The target, a tetratricopeptide repeat protein from Clostridium: MKNALEIDSKHFRILFNMGVFNKKLGNLDLAEEYYKKSIEENPYYPYSYLNYAVMYRAKEDYKRAIEIINKGIEENEDEGFLYYNRACFYVAINELDLALEDVLKSIELNDFFEDYMKKDEELDGIRNLEKYKKMF

The starting binder, a nanobody: EVQLVESGGGLVQPGGSLRLSCAASGGTFSYNVFGWFRQAPGKEREFVAAIDSDSGSTAYADSVKGRFTISADNSKNTAYLQMNSLKPEDTAVYYCAKADIFGVVDWGQGTLVTVSS

Backbone model:
């Protein structure tokens, strides 16, 4: 019952969007509190983790952004866009092998990402890897 | 592309009421979260109220709780803000916003509310 209540609550979306709105207004501490509340109410809503992590990416705090995405992946292992976004964070900190692994995982989960990543300048750093060149 | 058009602003006495409307068009409406914001002269835009019209869940700024009510009609793709017990400090341009699932926010053009005796 307790876990079902946490999963079934639709008010997690209003909490998530309070995070979005407060981020847009520049109230970053409050945005973080709302994202955390949304995650507490529904840990299986991957958009909460994405938007939370992007808030720290904007500060160029990629370590924190990766920590948040890691939590999102733990609870949403089959959501390809979480791996795709972590790959972008890994490129930003020059962890290129880890970035390629995450791109490949995202494509495995949703083949949309193959064509998308080929055009995405954020991922340019992986294109000189030998494994990338052999596969693409 | 989502377009938002606000209406219902105007001049009202303190203690009076107004009802704002925000009609959405264009884009897809499978994710129905609306917000109302306001910007007073010389101030930054601030949050007023939000509704997830698919679930009915709402949120309000403390300054308007008990006086303002947000609602929505999904059949018309329209959100409303009922403003009661209006005070001079409620004077602002009121903006409608609509969020998508990725956290992208579209804004309306605004409607002016003036509360003055």
């Amino acid at each position: 019952m307790k876990n079902a209540l946490e999963i079934d609550s639709k008010h997690f979306r209003i909490l998530f969007n309070m995070g979005v709105f407060n981020k847009k207004l520049g109230n970053l501490d409050l945005a973080e509190e709302y994202y955390k509340k949304s995650i507490e109410e529904n840990p299986y809503y991957p958009y909460s983790y994405l938007n939370y992590a992007v808030m720290y990416r904007a500060k160029e705090d990629y370590k924190r952004a990766i920590e948040i995405i890691n939590k999102g992946i733990e609870e949403n292992e089959d959501e390809g866009f979480l791996y795709y976004n972590r790959a972008c964070f890994y490129v930003a900190i020059n962890e290129l092998d880890l970035a390629l692994e995450d791109v490949l995982k995202s494509i495995e989960l949703n083949d949309f990402f193959e064509d998308y990543m080929k055009k995405d300048e954020e991922l340019d750093g992986i294109r000189n890897l030998e494994k990338y060149k052999k596969m693409f | 592309e989502v377009q938002l058009v606000e209406s219902g602003g105007g001049l009202v006495q303190p203690g009076g009421s107004l009802r704002l409307s925000c009609a959405a068009s264009g884009g897809t409406f499978s994710y129905n979260v609306f917000g109302w914001f306001r910007q007073a002269p010389g101030k930054e835009r601030e949050f007023v109220a939000a509704i997830d019209s698919d679930s009915g869940s709402t949120a309000y700024a403390d300054s308007v709780k008990g006086r303002f009510t947000i609602s929505a009609d999904n059949s018309k793709n329209t959100a409303y803000l009922q403003m009661n017990s209006l005070k001079p400090e409620d004077t602002a341009v009121y903006y409608c916003a609509k969020a998508d699932i990725f956290g992208v926010v579209d804004w309306g053009q605004g409607t002016l509310v003036t509360v003055s005796s």

The site is mostly helical. Target Ile14, Met18, Phe21 and Leu25 form a hydrophobic surface, with Arg13 and Asn17 offering polar partners, while target Tyr47 and Asn51 meet the binder's CDR3 loop. Numbering is sequential along each chain, not by an antibody scheme.

All structures and binding outcomes here are computed, with no experiment behind them. Each design edits the template, meaning the best binder so far, and only an improvement replaces it.

## Design 1: S55N/V105A

Binder Ser55 in CDR2 touches target Lys10, and Val105 in CDR3 touches target Phe21. With these edits, predicted binding holds. Asn55 only grazes the lysine, but Ala105 still reaches the ring, suggesting that neither original side chain is essential.

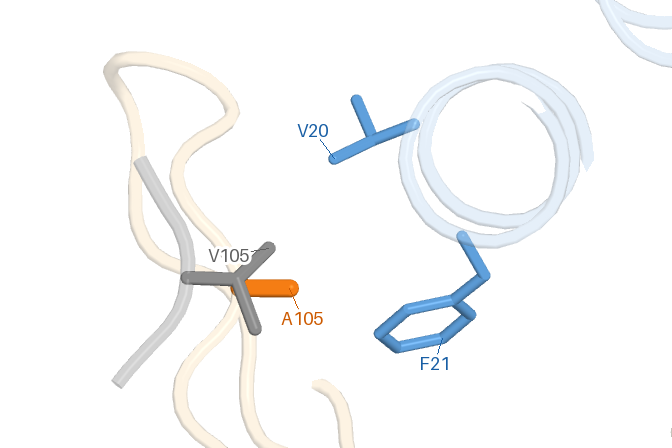
V105A beside target Val20 and Phe21, with the old side chain gray, the new one orange and target residues blue. These views use one predicted model apiece and draw its polar contacts as dashes; some don't hold up in repeat predictions, and the text doesn't count them.

## Design 2: D52W/S55Q

In CDR2, Asp52 forms a salt bridge with target Arg13, while Ser55 meets target Lys10. These edits presumably make the binder far inferior to the template. Trp52 hydrogen-bonds to target Asn17 and Gln55 to target His11, apparently too little to repay losing the salt bridge and binder Tyr31's bond to that asparagine.

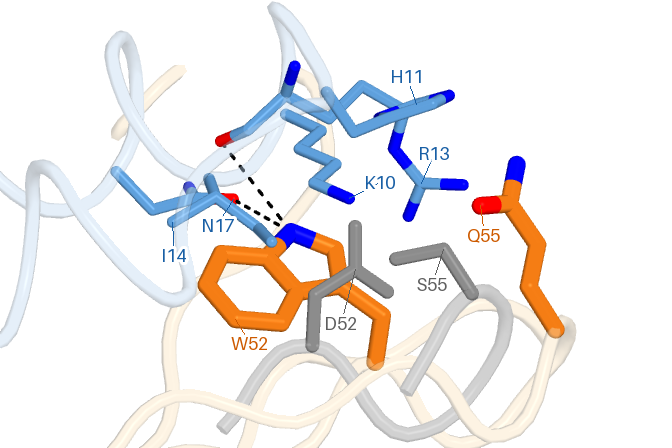
D52W/S55Q with target Lys10, His11, Arg13, Ile14 and Asn17.

## Design 3: D52S

Binder Asp52, the partner of target Arg13, now changes alone. Under D52S, predicted binding is far worse. No reliable bound structure emerges, but serine is small, so lost charge is a likelier cause than crowding.

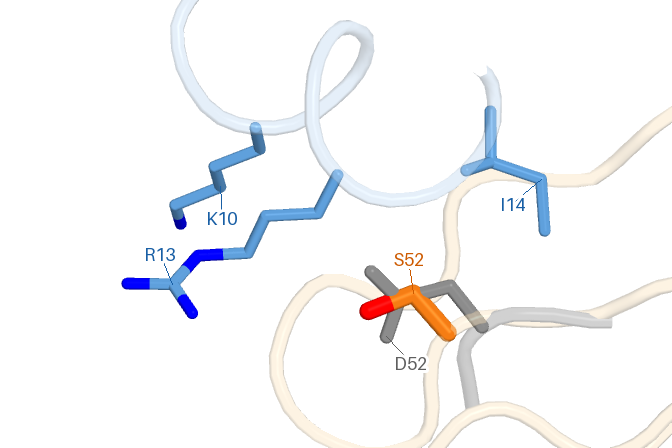
D52S with target Lys10, Arg13 and Ile14.

## Design 4: G103P/V105A

In CDR3, Gly103 brushes target Val20 and Asn51, and Val105 rests on target Phe21. Swap in proline and alanine, and the binder is predicted to end up weaker. Pro103 makes no lasting contact, while Ala105's backbone bonds to target Lys24. Since V105A is tolerated in design 1, proline's restriction of the loop is the likelier cause.

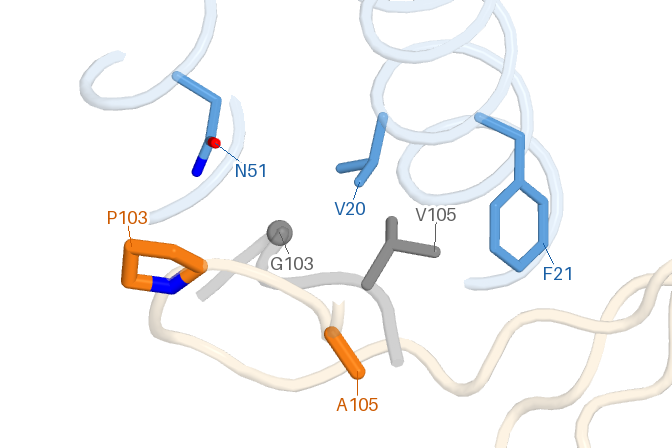
G103P/V105A with target Val20, Phe21 and Asn51.

## Design 5: V33L/D100Q

Val33 in CDR1 lies against target Asn17 and Phe21, and Asp100 in CDR3 just reaches that asparagine. With this pair, predicted binding worsens sharply. The binder cannot be placed with confidence. Leucine may be too bulky here, though removing the aspartate could also matter.

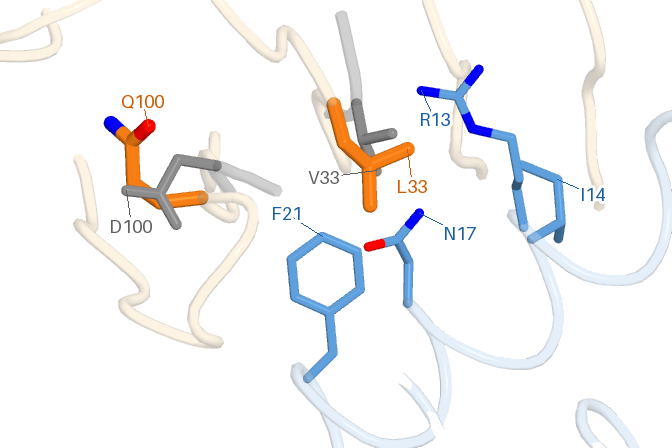
V33L/D100Q with target Arg13, Ile14, Asn17 and Phe21.

## Design 6: I101Y

Ile101 in CDR3 leans on target Tyr47. I101Y presumably leaves the binder on par with the template. Tyr101 keeps that contact, and its backbone and Gly103's both bond to target Asn51. The contacts do not explain why these additions bring no gain.

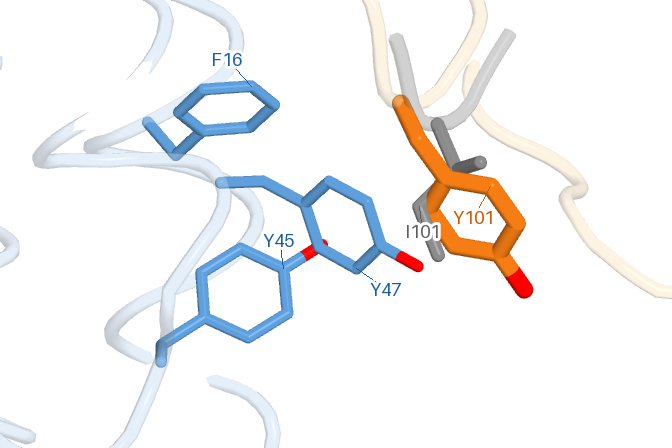
I101Y with target Phe16, Tyr45 and Tyr47.

## Design 7: F102W

Phe102 in CDR3 touches target Tyr47 and makes a backbone hydrogen bond to target Asn51. Under F102W, predicted binding is better, and this becomes the template. Trp102 lacks that bond but spans target Tyr47, Leu50 and Phe81. Its larger ring system probably buries more of this hydrophobic patch.

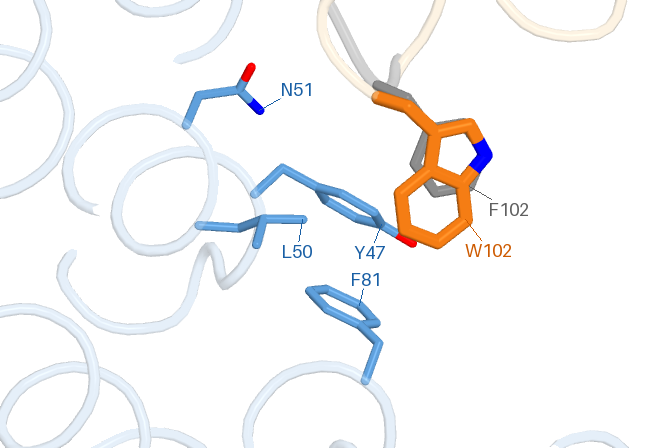
F102W with target Tyr47, Leu50, Asn51 and Phe81.

## Design 8: D54N/G103P

Asp54 in CDR2 forms a second salt bridge to target Arg13, and binder Gly103 skims target Val20 and Asn51. Swap in this pair and the expected result is a much weaker binder. There is no dependable structure to inspect. Proline may again distort CDR3, but its effect cannot be separated from the lost charge.

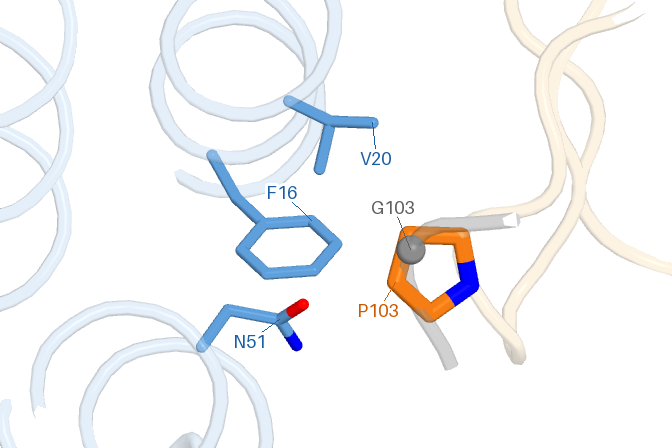
G103P with target Phe16, Val20 and Asn51.

## Design 9: W102V/V105Y

Binder Trp102 covers target Tyr47, Leu50 and Phe81, while Val105 meets target Phe21 and Lys24. With both replaced, modelled binding worsens. Val102 finds no stable partner, probably being too short for the patch. Tyr105 trades the valine's packing for a backbone bond to the lysine, which may add to the cost.

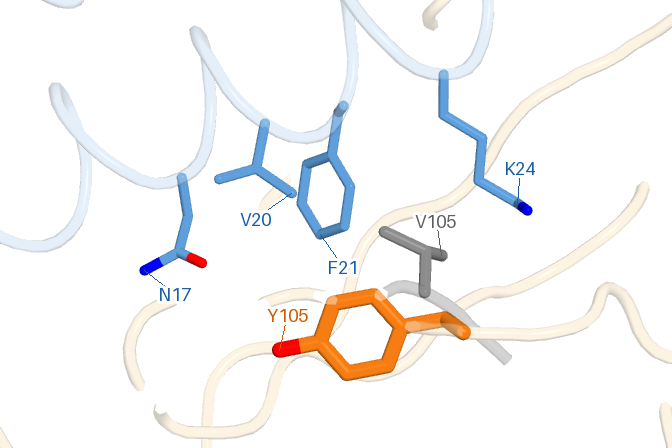
V105Y with target Asn17, Val20, Phe21 and Lys24.

## Design 10: Y31N/I101P

Tyr31 in CDR1 touches target Arg13 and hydrogen-bonds to target Asn17, and binder Ile101 contacts target Tyr47. The edits presumably make the binder superior to the template, and both are carried forward. Asn31 has no persistent contact, while Pro101 keeps target Tyr47 and adds a backbone bond to target Asn51. Tyr101 makes that bond without benefit, so the gain may instead come from a stiffer loop or from repacking once Tyr31 is gone.

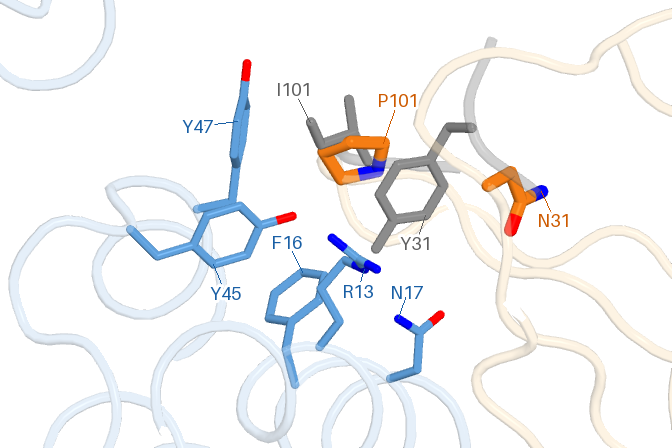
Y31N/I101P with target Arg13, Phe16, Asn17, Tyr45 and Tyr47.

## Design 11: V33A/D54W

Binder Val33 now sits against target Arg13 and Asn17, and binder Asp54 pairs with the same arginine. Under these edits, computed binding is better, and both join the template. Ala33 touches target Asn17 and Phe21, Trp54 lies against the arginine, and binder Asp52 gains a hydrogen bond to the asparagine. Alanine may allow a closer fit, while an aromatic ring suits arginine's flat, charged end. Neither edit can be credited alone.

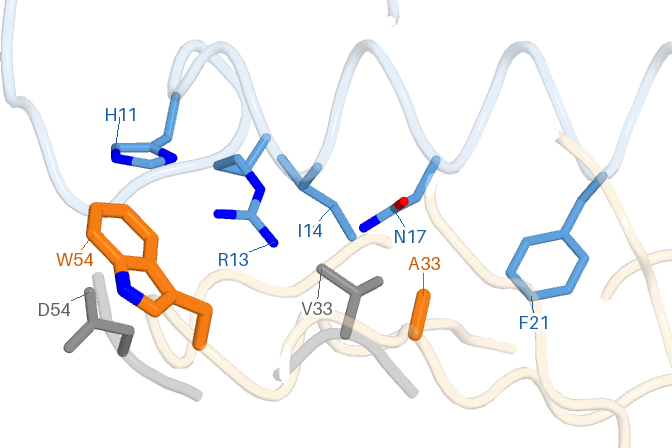
V33A/D54W with target His11, Arg13, Ile14, Asn17 and Phe21.

## Design 12: A33K/V105Q

Binder Ala33 and Val105 both contact target Phe21, and reach target Asn17 and Lys24 respectively. Swap in lysine and glutamine, and the binder ends up far weaker in prediction. No trustworthy complex results. Long polar chains plausibly suit the phenyl ring poorly, and the new lysine may repel target Arg13.

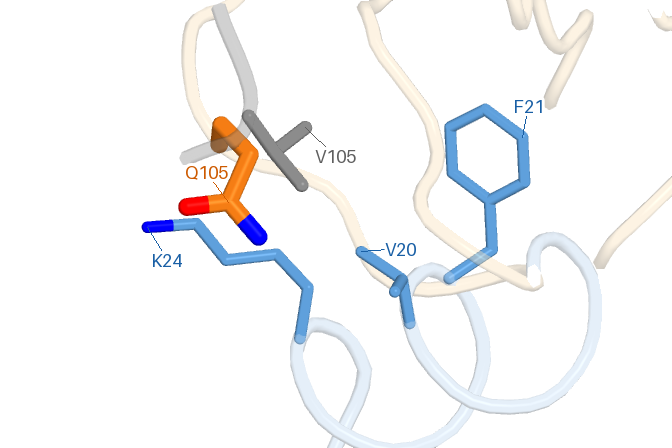
V105Q, laid onto the earlier design's pose, with target Val20, Phe21 and Lys24.

## Design 13: W54D/W102L

Binder Trp54 rests on target Arg13, and Trp102 on target Tyr47, Leu50 and Phe81. When both are replaced, predicted binding worsens. Asp54 restores its salt bridge, but Leu102 reaches only the tyrosine. Reduced coverage of the patch would fit designs 7 and 9, although losing Trp54 may contribute.

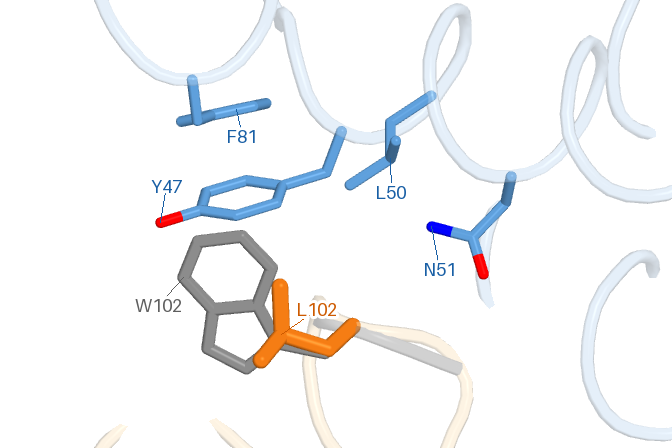
W102L with target Tyr47, Leu50, Asn51 and Phe81.

## Design 14: A59L/A99M

Ala59 in CDR2 touches target Met18, and Ala99 in CDR3 touches target Phe21. Enlarging both presumably makes the binder far inferior to the template. Its placement becomes uncertain. Both replacements are hydrophobic like their partners, so one or both may simply lack room.

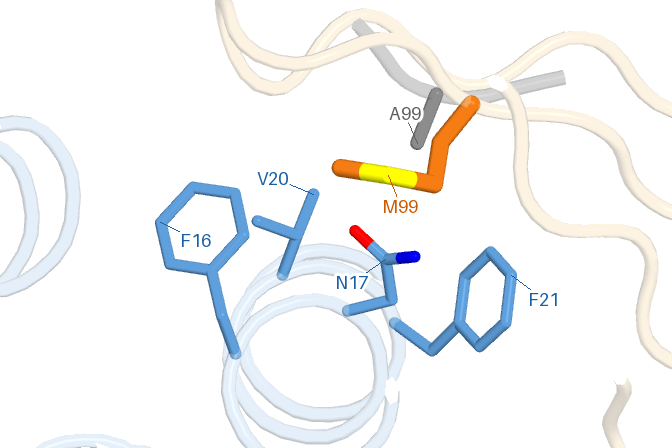
A99M with target Phe16, Asn17, Val20 and Phe21.

## Design 15: I51F/T58V

Ile51 and Thr58 in CDR2 make only glancing contact with target Ile14. Under these edits, predicted binding is essentially unaffected, so the template stays. Both new residues reach target Ala4, and Val58 also meets target Glu6. These peripheral contacts seem to add little.

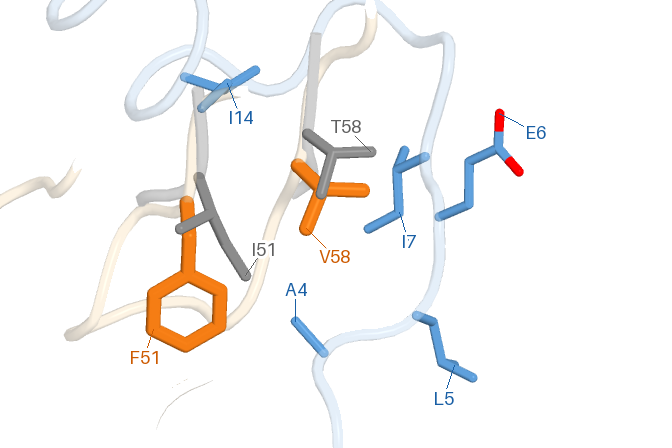
I51F/T58V with target Ala4, Leu5, Glu6, Ile7 and Ile14.

## Design 16: D52L

Binder Asp52 holds target Arg13 by a salt bridge and target Asn17 by a hydrogen bond. Swap in leucine and the binder is predicted to be much weaker. Leu52 touches target Arg13 and Ile14 but can make neither polar bond. As with serine and tryptophan, the missing carboxylate is the likely reason.

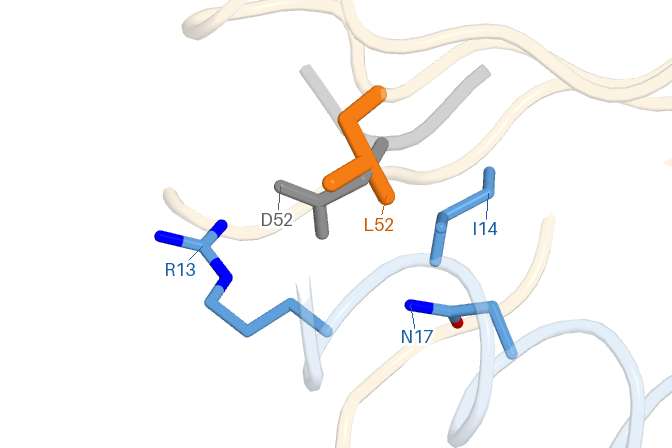
D52L with target Arg13, Ile14 and Asn17.

## What the target wants

The best binder is design 11: EVQLVESGGGLVQPGGSLRLSCAASGGTFSNNAFGWFRQAPGKEREFVAAIDSWSGSTAYADSVKGRFTISADNSKNTAYLQMNSLKPEDTAVYYCAKADPWGVVDWGQGTLVTVSS

It carries Y31N/V33A/D54W/I101P/F102W, has a confidently modelled interface, and is predicted to bind far better than the starting nanobody.

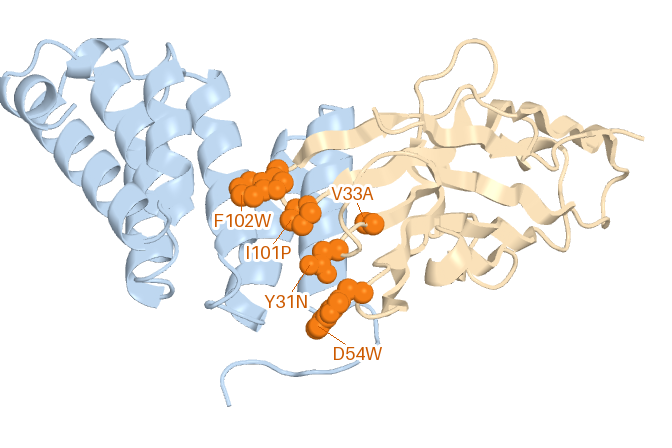
The final complex, with the target pale blue, the binder pale orange and side chains that differ from the start as orange spheres.

The predictions most clearly favor two binder residues, each tested by single edits: Asp52 facing target Arg13 and Asn17, and the broad aromatic Trp102 across target Tyr47, Leu50 and Phe81. On the weaker evidence of paired edits, they favor Ala33 with Trp54, Asn31 with Pro101, and small side chains at binder positions 59 and 99 against target Met18 and Phe21. Framework Phe37, Arg45, Phe47 and Trp107 also cover the hydrophobic surface, but remain untested.

The predictions argue against removing the binder's carboxylate at 52 and, less directly, against shrinking 102, putting proline at 103, or crowding target Phe21 with longer side chains from 33 or 99.